Interviewer: A tryptophan stands out on the beta strands of this target, an HPF/RaiA family ribosome-associated protein. The binder is an antibody Fv, numbered sequentially along each chain.

Target: MDRETLEGRIQLELAQLQARFPQVSACRSTLDEWQEDGNSRYALRLDIRWPQHQTLVSGDAKDNPLGALRAALEAAERQLQQEPGVKRGKP

Starting design: VH: EVQLVESGGGLVQPGGSLRLSCATSGYTSSSYADHWMRQAPGKGLEWVAGIRLDSGGTSHNQRFMDRFTISVDKSTSTAYMQMNSLRAEDTAVYYCARSRQVGGVPLARTFGVWGQGTLVTVSS VL: DIQMTQSPSSLSASVGDRVTITCRASQDITFQLNWYQQKPGKAPKLLIYYDDNLQSGVPSRFSGSGSGTDYTLTISSLQPEDFATYYCQQHSSRRATFGQGTKVEIK

The two are predicted to dock like this:
């Protein structure tokens, strides 16, 4: 998967997260790639903003940048559901 | 409180080699990544390479991949950079830096803690 | 590679002045921009990360803003300790890159 296509998939998933949590004002992502024994490892970090709050989560996966994204999104959703006053938007 | 201390700099002839080290004092987390940056006299900063302390995974600036390699000794929390086939244009102060961490999450290539640097001079 | 171009290369200012430094990326970096301060003979110090987050211990007179390719560091009221060189740095691409620096000098 080329970098431009991967960035597009990340932005799509972040937009879907914001739709599910309308109080979220911004989602920012950073992807790191590392070489490990002839394989790649991906670490994806999300900075999720809403009024008076910032949520930082990460996902990490070997050879699977979409796996790292999925792990980070699951962590984000879990933390967002635990916040007082957060309402889930239409999927 | 984390402190980074670089060592191994010095004067070397063109074609020579040096090994730089970046030692950590204070907390040593396996989730940190350490990076080398360099700064030629009177010039700006250039990222050279990084290494994950938890896995030894590396990330390299392609300009240096053929001559510079990075490694870690996890037991001492020390990162190393082997520099080979040195050239005059490699003359610089070399800094190591550690990724910033917020809420237990290391931030990507956000260099929150820097050592004081070690000078490498490549001259005939 | 993503090239980072800072403006201006240098500036002279007085204590109390509002100082603005800009940083332009050769492509969209989606807020993945940090700012550093460096004084002569010292290592760089992180000021701002992810465009607008203030690093702990950094005075509130420092702020970051921007989007896309254009980012700004602002010092609202310059202090004597703020005379230094400032660097932006992107982390959107695999190869982290820095701007060439902006030197802030006493007028």
């Amino acid at each position: 998967m080329d970098r431009e296509t991967l960035e597009g998939r990340i932005q799509l998933e972040l937009a879907q997260l914001q739709a599910r949590f309308p109080q979220v004002s911004a989602c920012r992502s950073t992807l790191d790639e590392w070489q490990e024994d002839g394989n790649s490892r991906y670490a994806l970090r999300l900075d999720i903003r809403w009024p008076q709050h910032q949520t930082l989560v990460s996902g990490d996966a070997k050879d699977n940048p979409l796996g790292a994204l999925r792990a980070a999104l699951e962590a984000a959703e879990r933390q967002l559901q635990q916040e007082p006053g957060v309402k889930r938007g239409k999927p | 409180e984390v402190q980074l201390v670089e060592s191994g700099g010095g004067l070397v002839q063109p074609g020579g080699s040096l090994r730089l080290s970046c030692a950590t004092s204070g907390y040593t987390s396996s989730s940190y990544a350490d990076h080398w940056m360099r700064q030629a006299p009177g010039k700006g900063l250039e990222w050279v390479a990084g290494i994950r302390l938890d896995s030894g995974g590396t990330s390299h600036n392609q300009r240096f991949m053929d001559r510079f390699t990075i490694s870690v000794d996890k037991s001492t929390s020390t990162a190393y950079m082997q520099m080979n086939s040195l050239r005059a244009e490699d003359t610089a102060v070399y800094y190591c830096a550690r990724s910033r961490q917020v809420g237990g999450v290391p931030l990507a290539r956000t260099f929150g803690v820097w050592g004081q640097g070690t000078l490498v001079t490549v001259s005939s | 590679d993503i090239q980072m171009t800072q403006s201006p290369s240098s500036l002279s200012a007085s204590v109390g002045d509002r100082v603005t430094i800009t940083c332009r990326a050769s492509q969209d970096i989606t807020f993945q921009l940090n700012w550093y301060q460096q004084k002569p003979g010292k290592a760089p110090k992180l000021l701002i990360y992810y465009d607008d987050n203030l690093q702990s211990g950094v005075p509130s007179r420092f702020s970051g803003s921007g989007s896309g390719t254009d980012y700004t560091l602002t010092i609202s009221s310059l202090q004597p300790e703020d005379f230094a060189t400032y660097y932006c740095q992107q982390h959107s691409s695999r190869r982290a890159t820095f701007g060439q620096g902006t030197k802030v000098e006493i007028k």

Designer: That is target Trp34, which heavy-chain Ala33, His35, Arg52 and Ser59 rest against. Every structure and outcome here is computed, with nothing measured.

Interviewer: I'm tempted to drop heavy-chain S55N. Would I miss a better binder?

Designer: No, predicted binding falls steeply. Ser55, in CDR-H2, hydrogen-bonds to target Glu36. Asparagine's longer amide may not suit that spacing, but the model cannot place this design reliably.

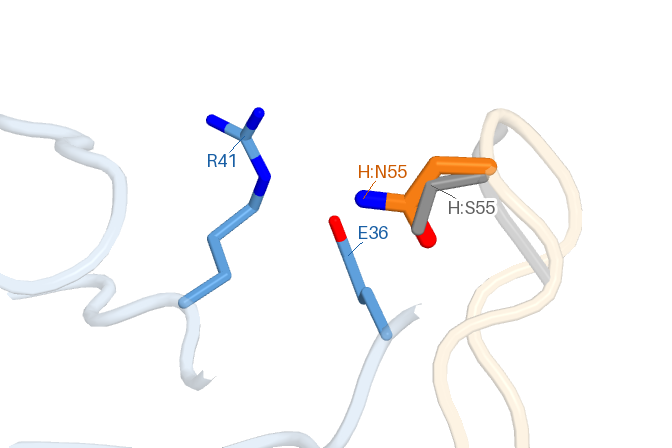
Heavy-chain S55N overlaid on the earlier pose, with the old side chain gray, the new one orange and target Glu36 and Arg41 blue. Throughout, dashed lines are the polar contacts of just the one model drawn; a bond that most other predictions lack is treated as absent in the text.

Interviewer: Would heavy-chain L107P loosen the grip?

Designer: Yes, sharply, in the prediction. Leu107 only grazes target Arg45 and Leu56, so proline may instead be distorting the CDR-H3 backbone. No dependable pose emerges to check that.

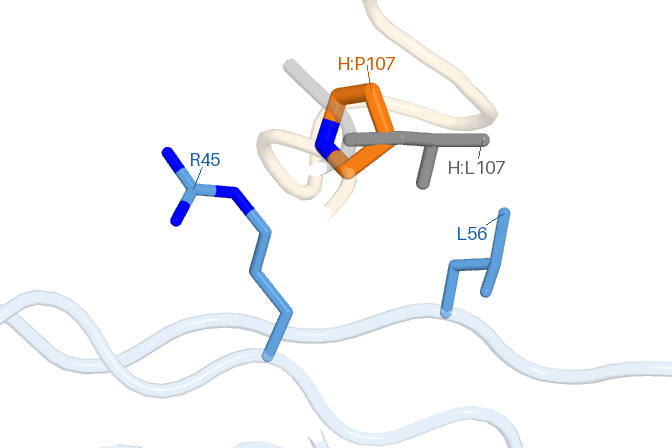
Heavy-chain L107P overlaid on the earlier pose, near target Arg45 and Leu56.

Interviewer: How does heavy-chain P106V+A108N with light-chain Q32R stack up?

Designer: Far behind the starting design in predicted binding. Originally, Pro106 brushes target Arg45, Ala108 sits against target Thr30, and Gln32 hydrogen-bonds to Thr30 and the target Ser29 backbone. With three replacements and an uncertain pose, I can't assign blame.

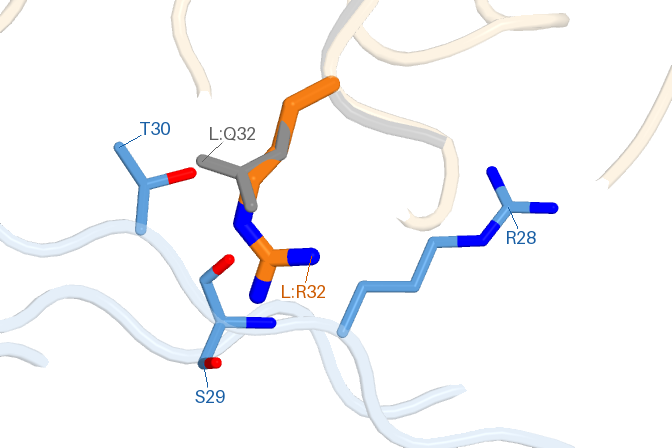
Light-chain Q32R overlaid on the earlier pose, near target Arg28, Ser29 and Thr30.

Interviewer: What is the expected effect of heavy-chain A33W with light-chain Q32F+H91D?

Designer: It is expected to enhance binding, and becomes the current lead. Trp33, in CDR-H1, offers target Trp34 a larger surface than alanine does. Phe32, in CDR-L1, trades hydrogen bonds for packing across target Arg28, Ser29, Thr30 and Asp47. In CDR-L3, histidine's contact with Thr30 gives way to an Asp91 salt bridge with target Arg45, despite the like charge of target Asp32 nearby.

Light-chain Tyr50 also gains a hydrogen bond to Arg45, while heavy-chain His35 leaves Trp34 and heavy-chain Arg52 loses its salt bridge to target Asp60. The credit belongs to the combination.

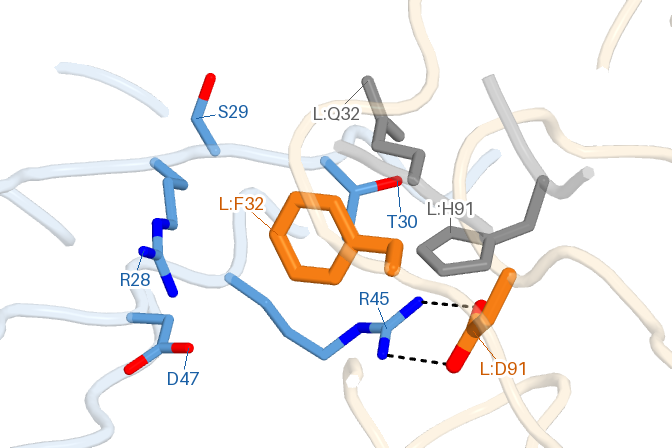
Light-chain Q32F+H91D with target Arg28, Ser29, Thr30, Arg45 and Asp47.

Interviewer: Say whether heavy-chain W33V with light-chain F32N raises binding.

Designer: It doesn't; predicted binding is much lower. Val33 still meets target Trp34, but Asn32 reaches only target Thr30, through packing and a hydrogen bond. The pose shifts and the CDR-H3 contacts rearrange. Losing either broad ring, or both, could be responsible.

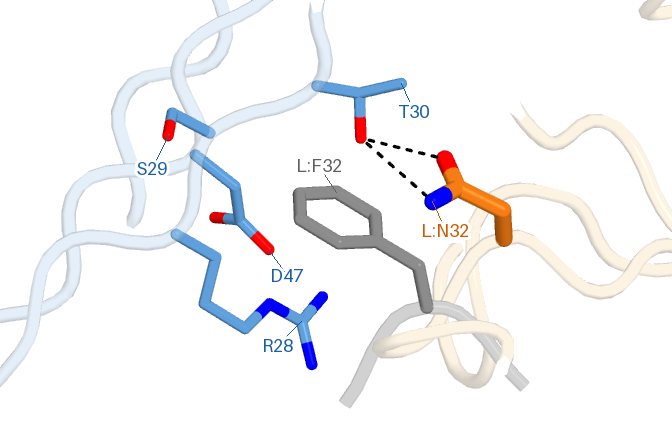
Light-chain F32N with target Arg28, Ser29, Thr30 and Asp47.

Interviewer: Report the expected outcome of light-chain F32K against the current lead.

Designer: Binding is likely impaired. Lysine hydrogen-bonds to target Thr30 and the Ser29 backbone, as glutamine does, but packs only against Thr30. Light-chain Ser92 also loses its backbone hydrogen bond to Thr30. I infer that broad coverage is worth more at position 32 than polar bonds.

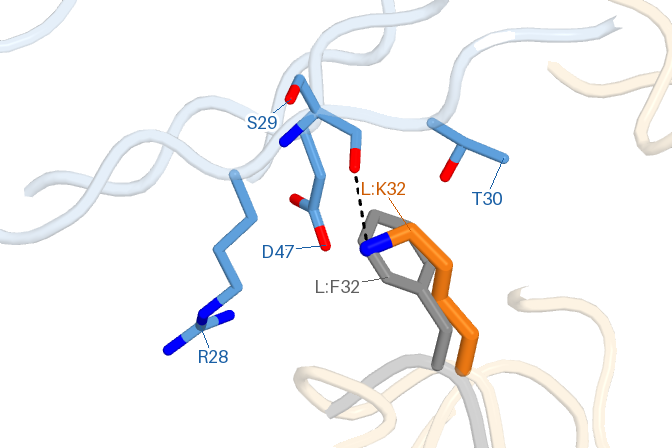
Light-chain F32K with target Arg28, Ser29, Thr30 and Asp47.

Interviewer: Would dropping heavy-chain S55Y mean missing a better binder?

Designer: No, it is modelled to bind far worse. Ser55 both hydrogen-bonds to target Glu36 and nestles against it. Tyrosine keeps a hydroxyl but holds it much farther out, probably too far, though the pose is unresolved.

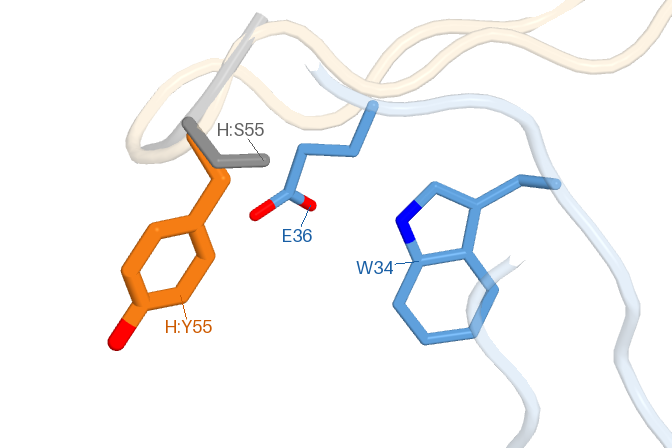
Heavy-chain S55Y overlaid on the earlier pose, near target Trp34 and Glu36.

Interviewer: Would light-chain F31L+D91S lose grip on the target?

Designer: Yes, the predicted loss is large. The design removes the Phe31 ring lying against target Arg28 and the Asp91 charge paired with target Arg45. Either could matter, and there is no trustworthy pose to inspect.

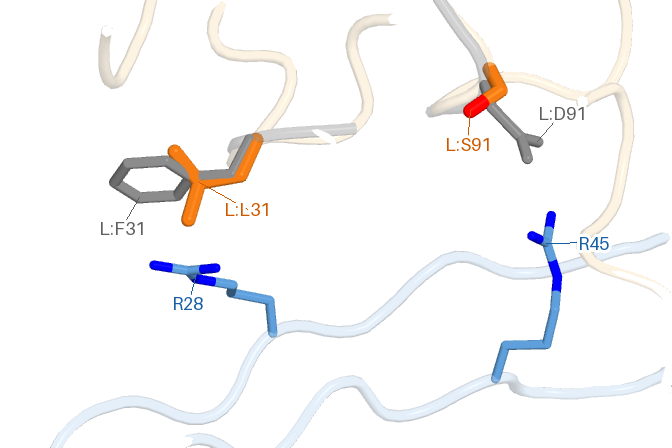
Light-chain F31L+D91S overlaid on the earlier pose, near target Arg28 and Arg45.

Interviewer: Where does light-chain R94N stand against the current lead?

Designer: Ahead in predicted binding, so it takes over. Arg94, in CDR-L3, forms a salt bridge with target Glu33. Asparagine instead lies against Glu33 and hydrogen-bonds to its backbone. A short amide gripping the strand may be worth more than a flexible charge pair competing with water.

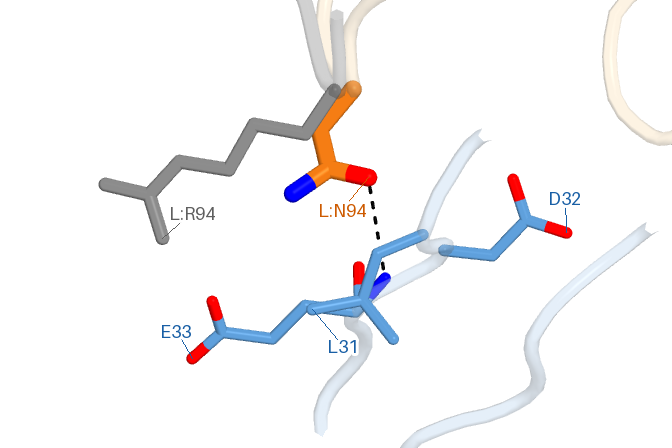
Light-chain R94N with target Leu31, Asp32 and Glu33.

Interviewer: What should I expect from light-chain Y50F?

Designer: Greatly diminished binding, by the calculation. Tyr50, in CDR-L2, hydrogen-bonds to target Arg45, makes a backbone hydrogen bond with target Arg49 and rests on target Leu56. Phenylalanine keeps only the Leu56 contact. Just the hydroxyl is removed, so it appears to anchor this arrangement.

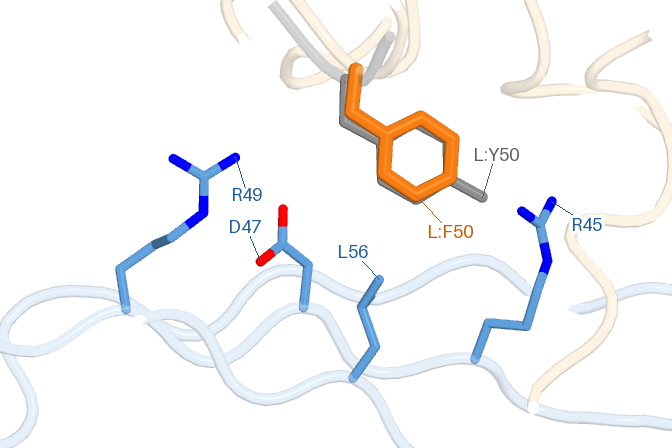
Light-chain Y50F with target Arg45, Asp47, Arg49 and Leu56.

Interviewer: Does light-chain T30N+S92Y raise binding?

Designer: It does in the prediction, making this the current lead. Light-chain Thr30 hardly reaches target Arg28 and Ser29, whereas Asn30 presses against Arg28 and hydrogen-bonds to the Ser29 backbone. Tyr92 keeps serine's backbone hydrogen bond with target Thr30 and adds packing there. Both extend contact along one strand, and their shares can't be separated.

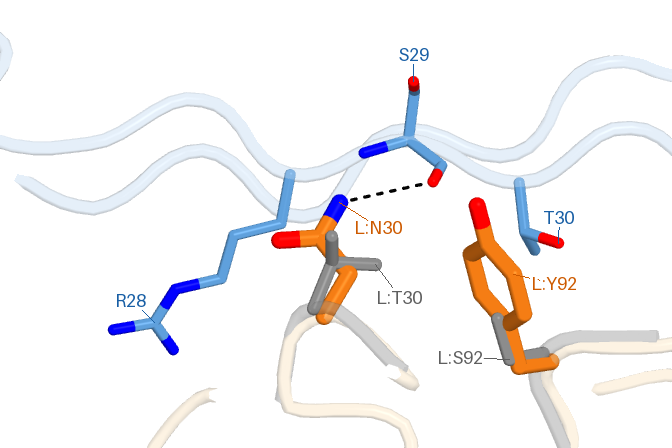
Light-chain T30N+S92Y with target Arg28, Ser29 and Thr30.

Interviewer: Give the expected outcome for heavy-chain L107S with light-chain F31L+F32L.

Designer: Binding is likely to be severely impaired. Ser107 skims target Arg45 just as leucine does. Leu31, however, loses phenylalanine's close contact with target Arg28, and Leu32 covers only target Thr30. Light-chain Tyr92 stops packing on Thr30, and light-chain Tyr50 loses its bond to target Arg49. I suspect the missing rings, though no replacement is isolated.

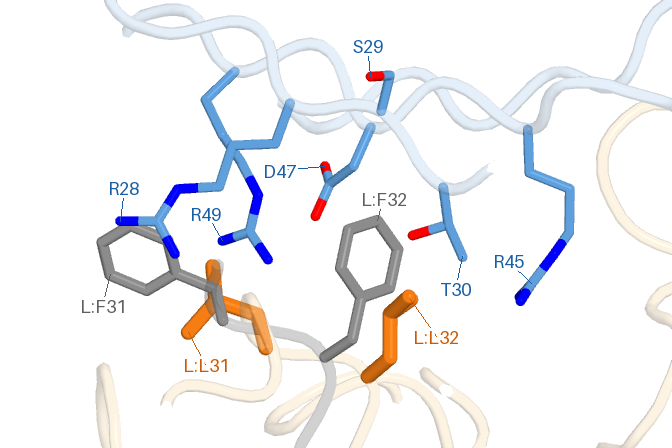
Light-chain F31L+F32L with target Arg28, Ser29, Thr30, Arg45, Asp47 and Arg49.

Interviewer: If I drop light-chain F31Y, do I miss a better binder?

Designer: No, it is predicted to bind about the same, so Phe31 stays. Either ring lies against target Arg28, a natural partner for an aromatic face, and the hydroxyl finds no new bond.

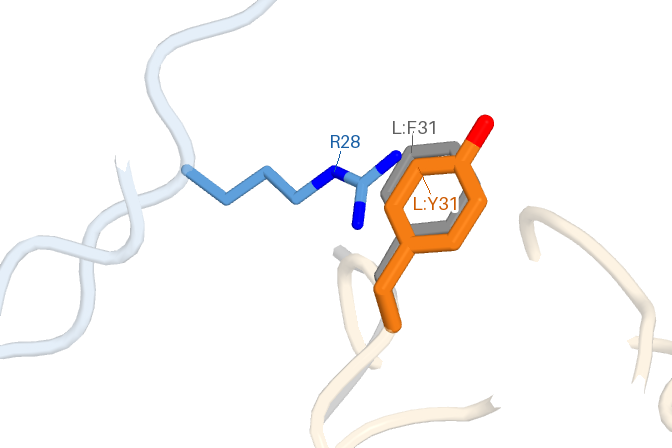
Light-chain F31Y with target Arg28.

Interviewer: Would heavy-chain L107M weaken the hold?

Designer: No, the modelled grip is about unchanged, and Leu107 stays. Methionine remains peripheral, brushing target Leu56 as well as Arg45, while light-chain Tyr50 picks up contact with target Asp47. That fits the idea that proline's problem is loop shape.

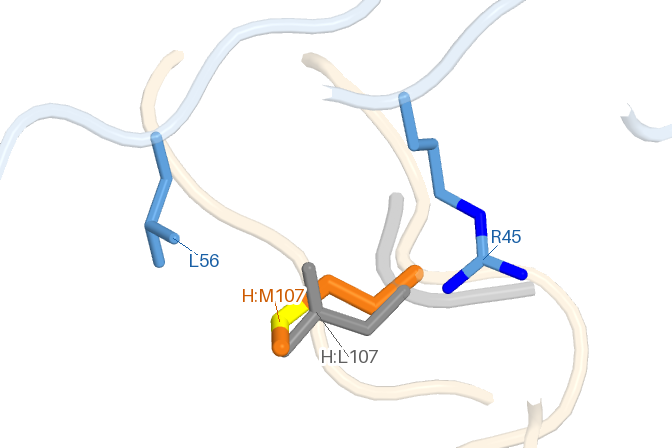
Heavy-chain L107M with target Arg45 and Leu56.

Interviewer: How does heavy-chain S55T+S59N+R109K compare?

Designer: Roughly level in predicted binding, and it isn't carried forward. Thr55 preserves serine's short-reach hydroxyl and the bond to target Glu36. Position 59 stays at the fringe of target Glu33 and Trp34. Lys109, like arginine, pairs with target Asp32 while sitting near the like charge of target Arg45.

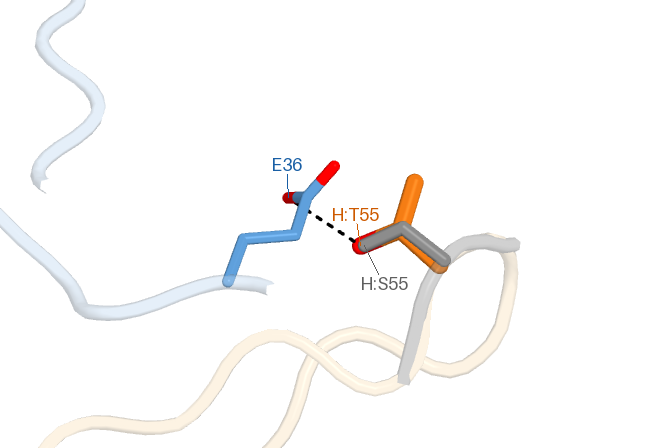
Heavy-chain S55T with target Glu36.

Interviewer: And the expected effect of heavy-chain T58K?

Designer: Essentially no effect on binding is expected, so Thr58 stays. This CDR-H2 position bonds to target Gln35 backbone to backbone, which lysine does too.

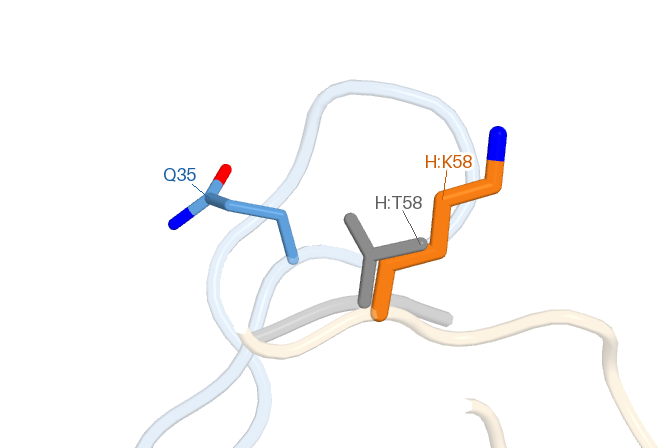
Heavy-chain T58K with target Gln35.

Interviewer: Which design comes out best overall?

Designer: The one carrying heavy-chain A33W and light-chain T30N+Q32F+H91D+S92Y+R94N. It is predicted to bind far better than the start, with a confidently modelled interface.

Its sequence: VH: EVQLVESGGGLVQPGGSLRLSCATSGYTSSSYWDHWMRQAPGKGLEWVAGIRLDSGGTSHNQRFMDRFTISVDKSTSTAYMQMNSLRAEDTAVYYCARSRQVGGVPLARTFGVWGQGTLVTVSS VL: DIQMTQSPSSLSASVGDRVTITCRASQDINFFLNWYQQKPGKAPKLLIYYDDNLQSGVPSRFSGSGSGTDYTLTISSLQPEDFATYYCQQDYSNRATFGQGTKVEIK

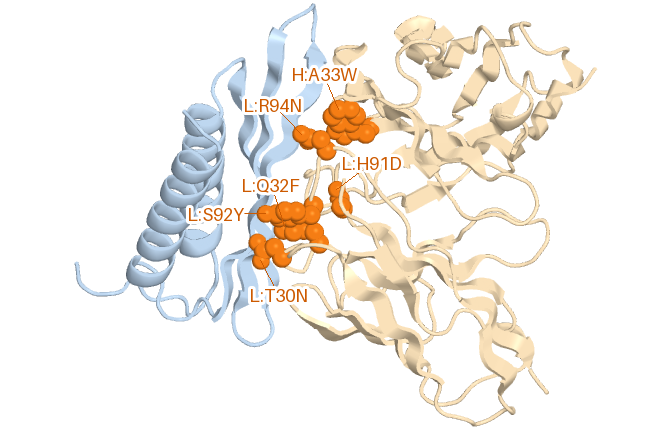
The final complex, with the target pale blue, the binder pale orange and side chains that differ from the start as orange spheres.

Interviewer: What does this target want from a binder?

Designer: The predictions favor aromatic cover over target Arg28 through Thr30: phenylalanine or tyrosine at light-chain 31, phenylalanine at 32, and Tyr92 together with Asn30. Target Arg45 is best served by light-chain Tyr50's hydroxyl, with Asp91 supplying a countercharge, while light-chain Asp52 pairs with target Arg49. At light-chain 94, an amide reaching the target Glu33 backbone beats a salt bridge.

On the heavy chain, the favored design sets Trp33 and Arg52 against target Trp34, a small hydroxyl at 55 against target Glu36, and a positive charge at 109 against target Asp32. Position 58 contributes its backbone, and Val102 and Val105 cover target Leu56 and Val57.

The predictions argue against asparagine or tyrosine at heavy-chain 55, proline at heavy-chain 107, removing the light-chain Tyr50 hydroxyl, and giving up the rings at light-chain 31 and 32.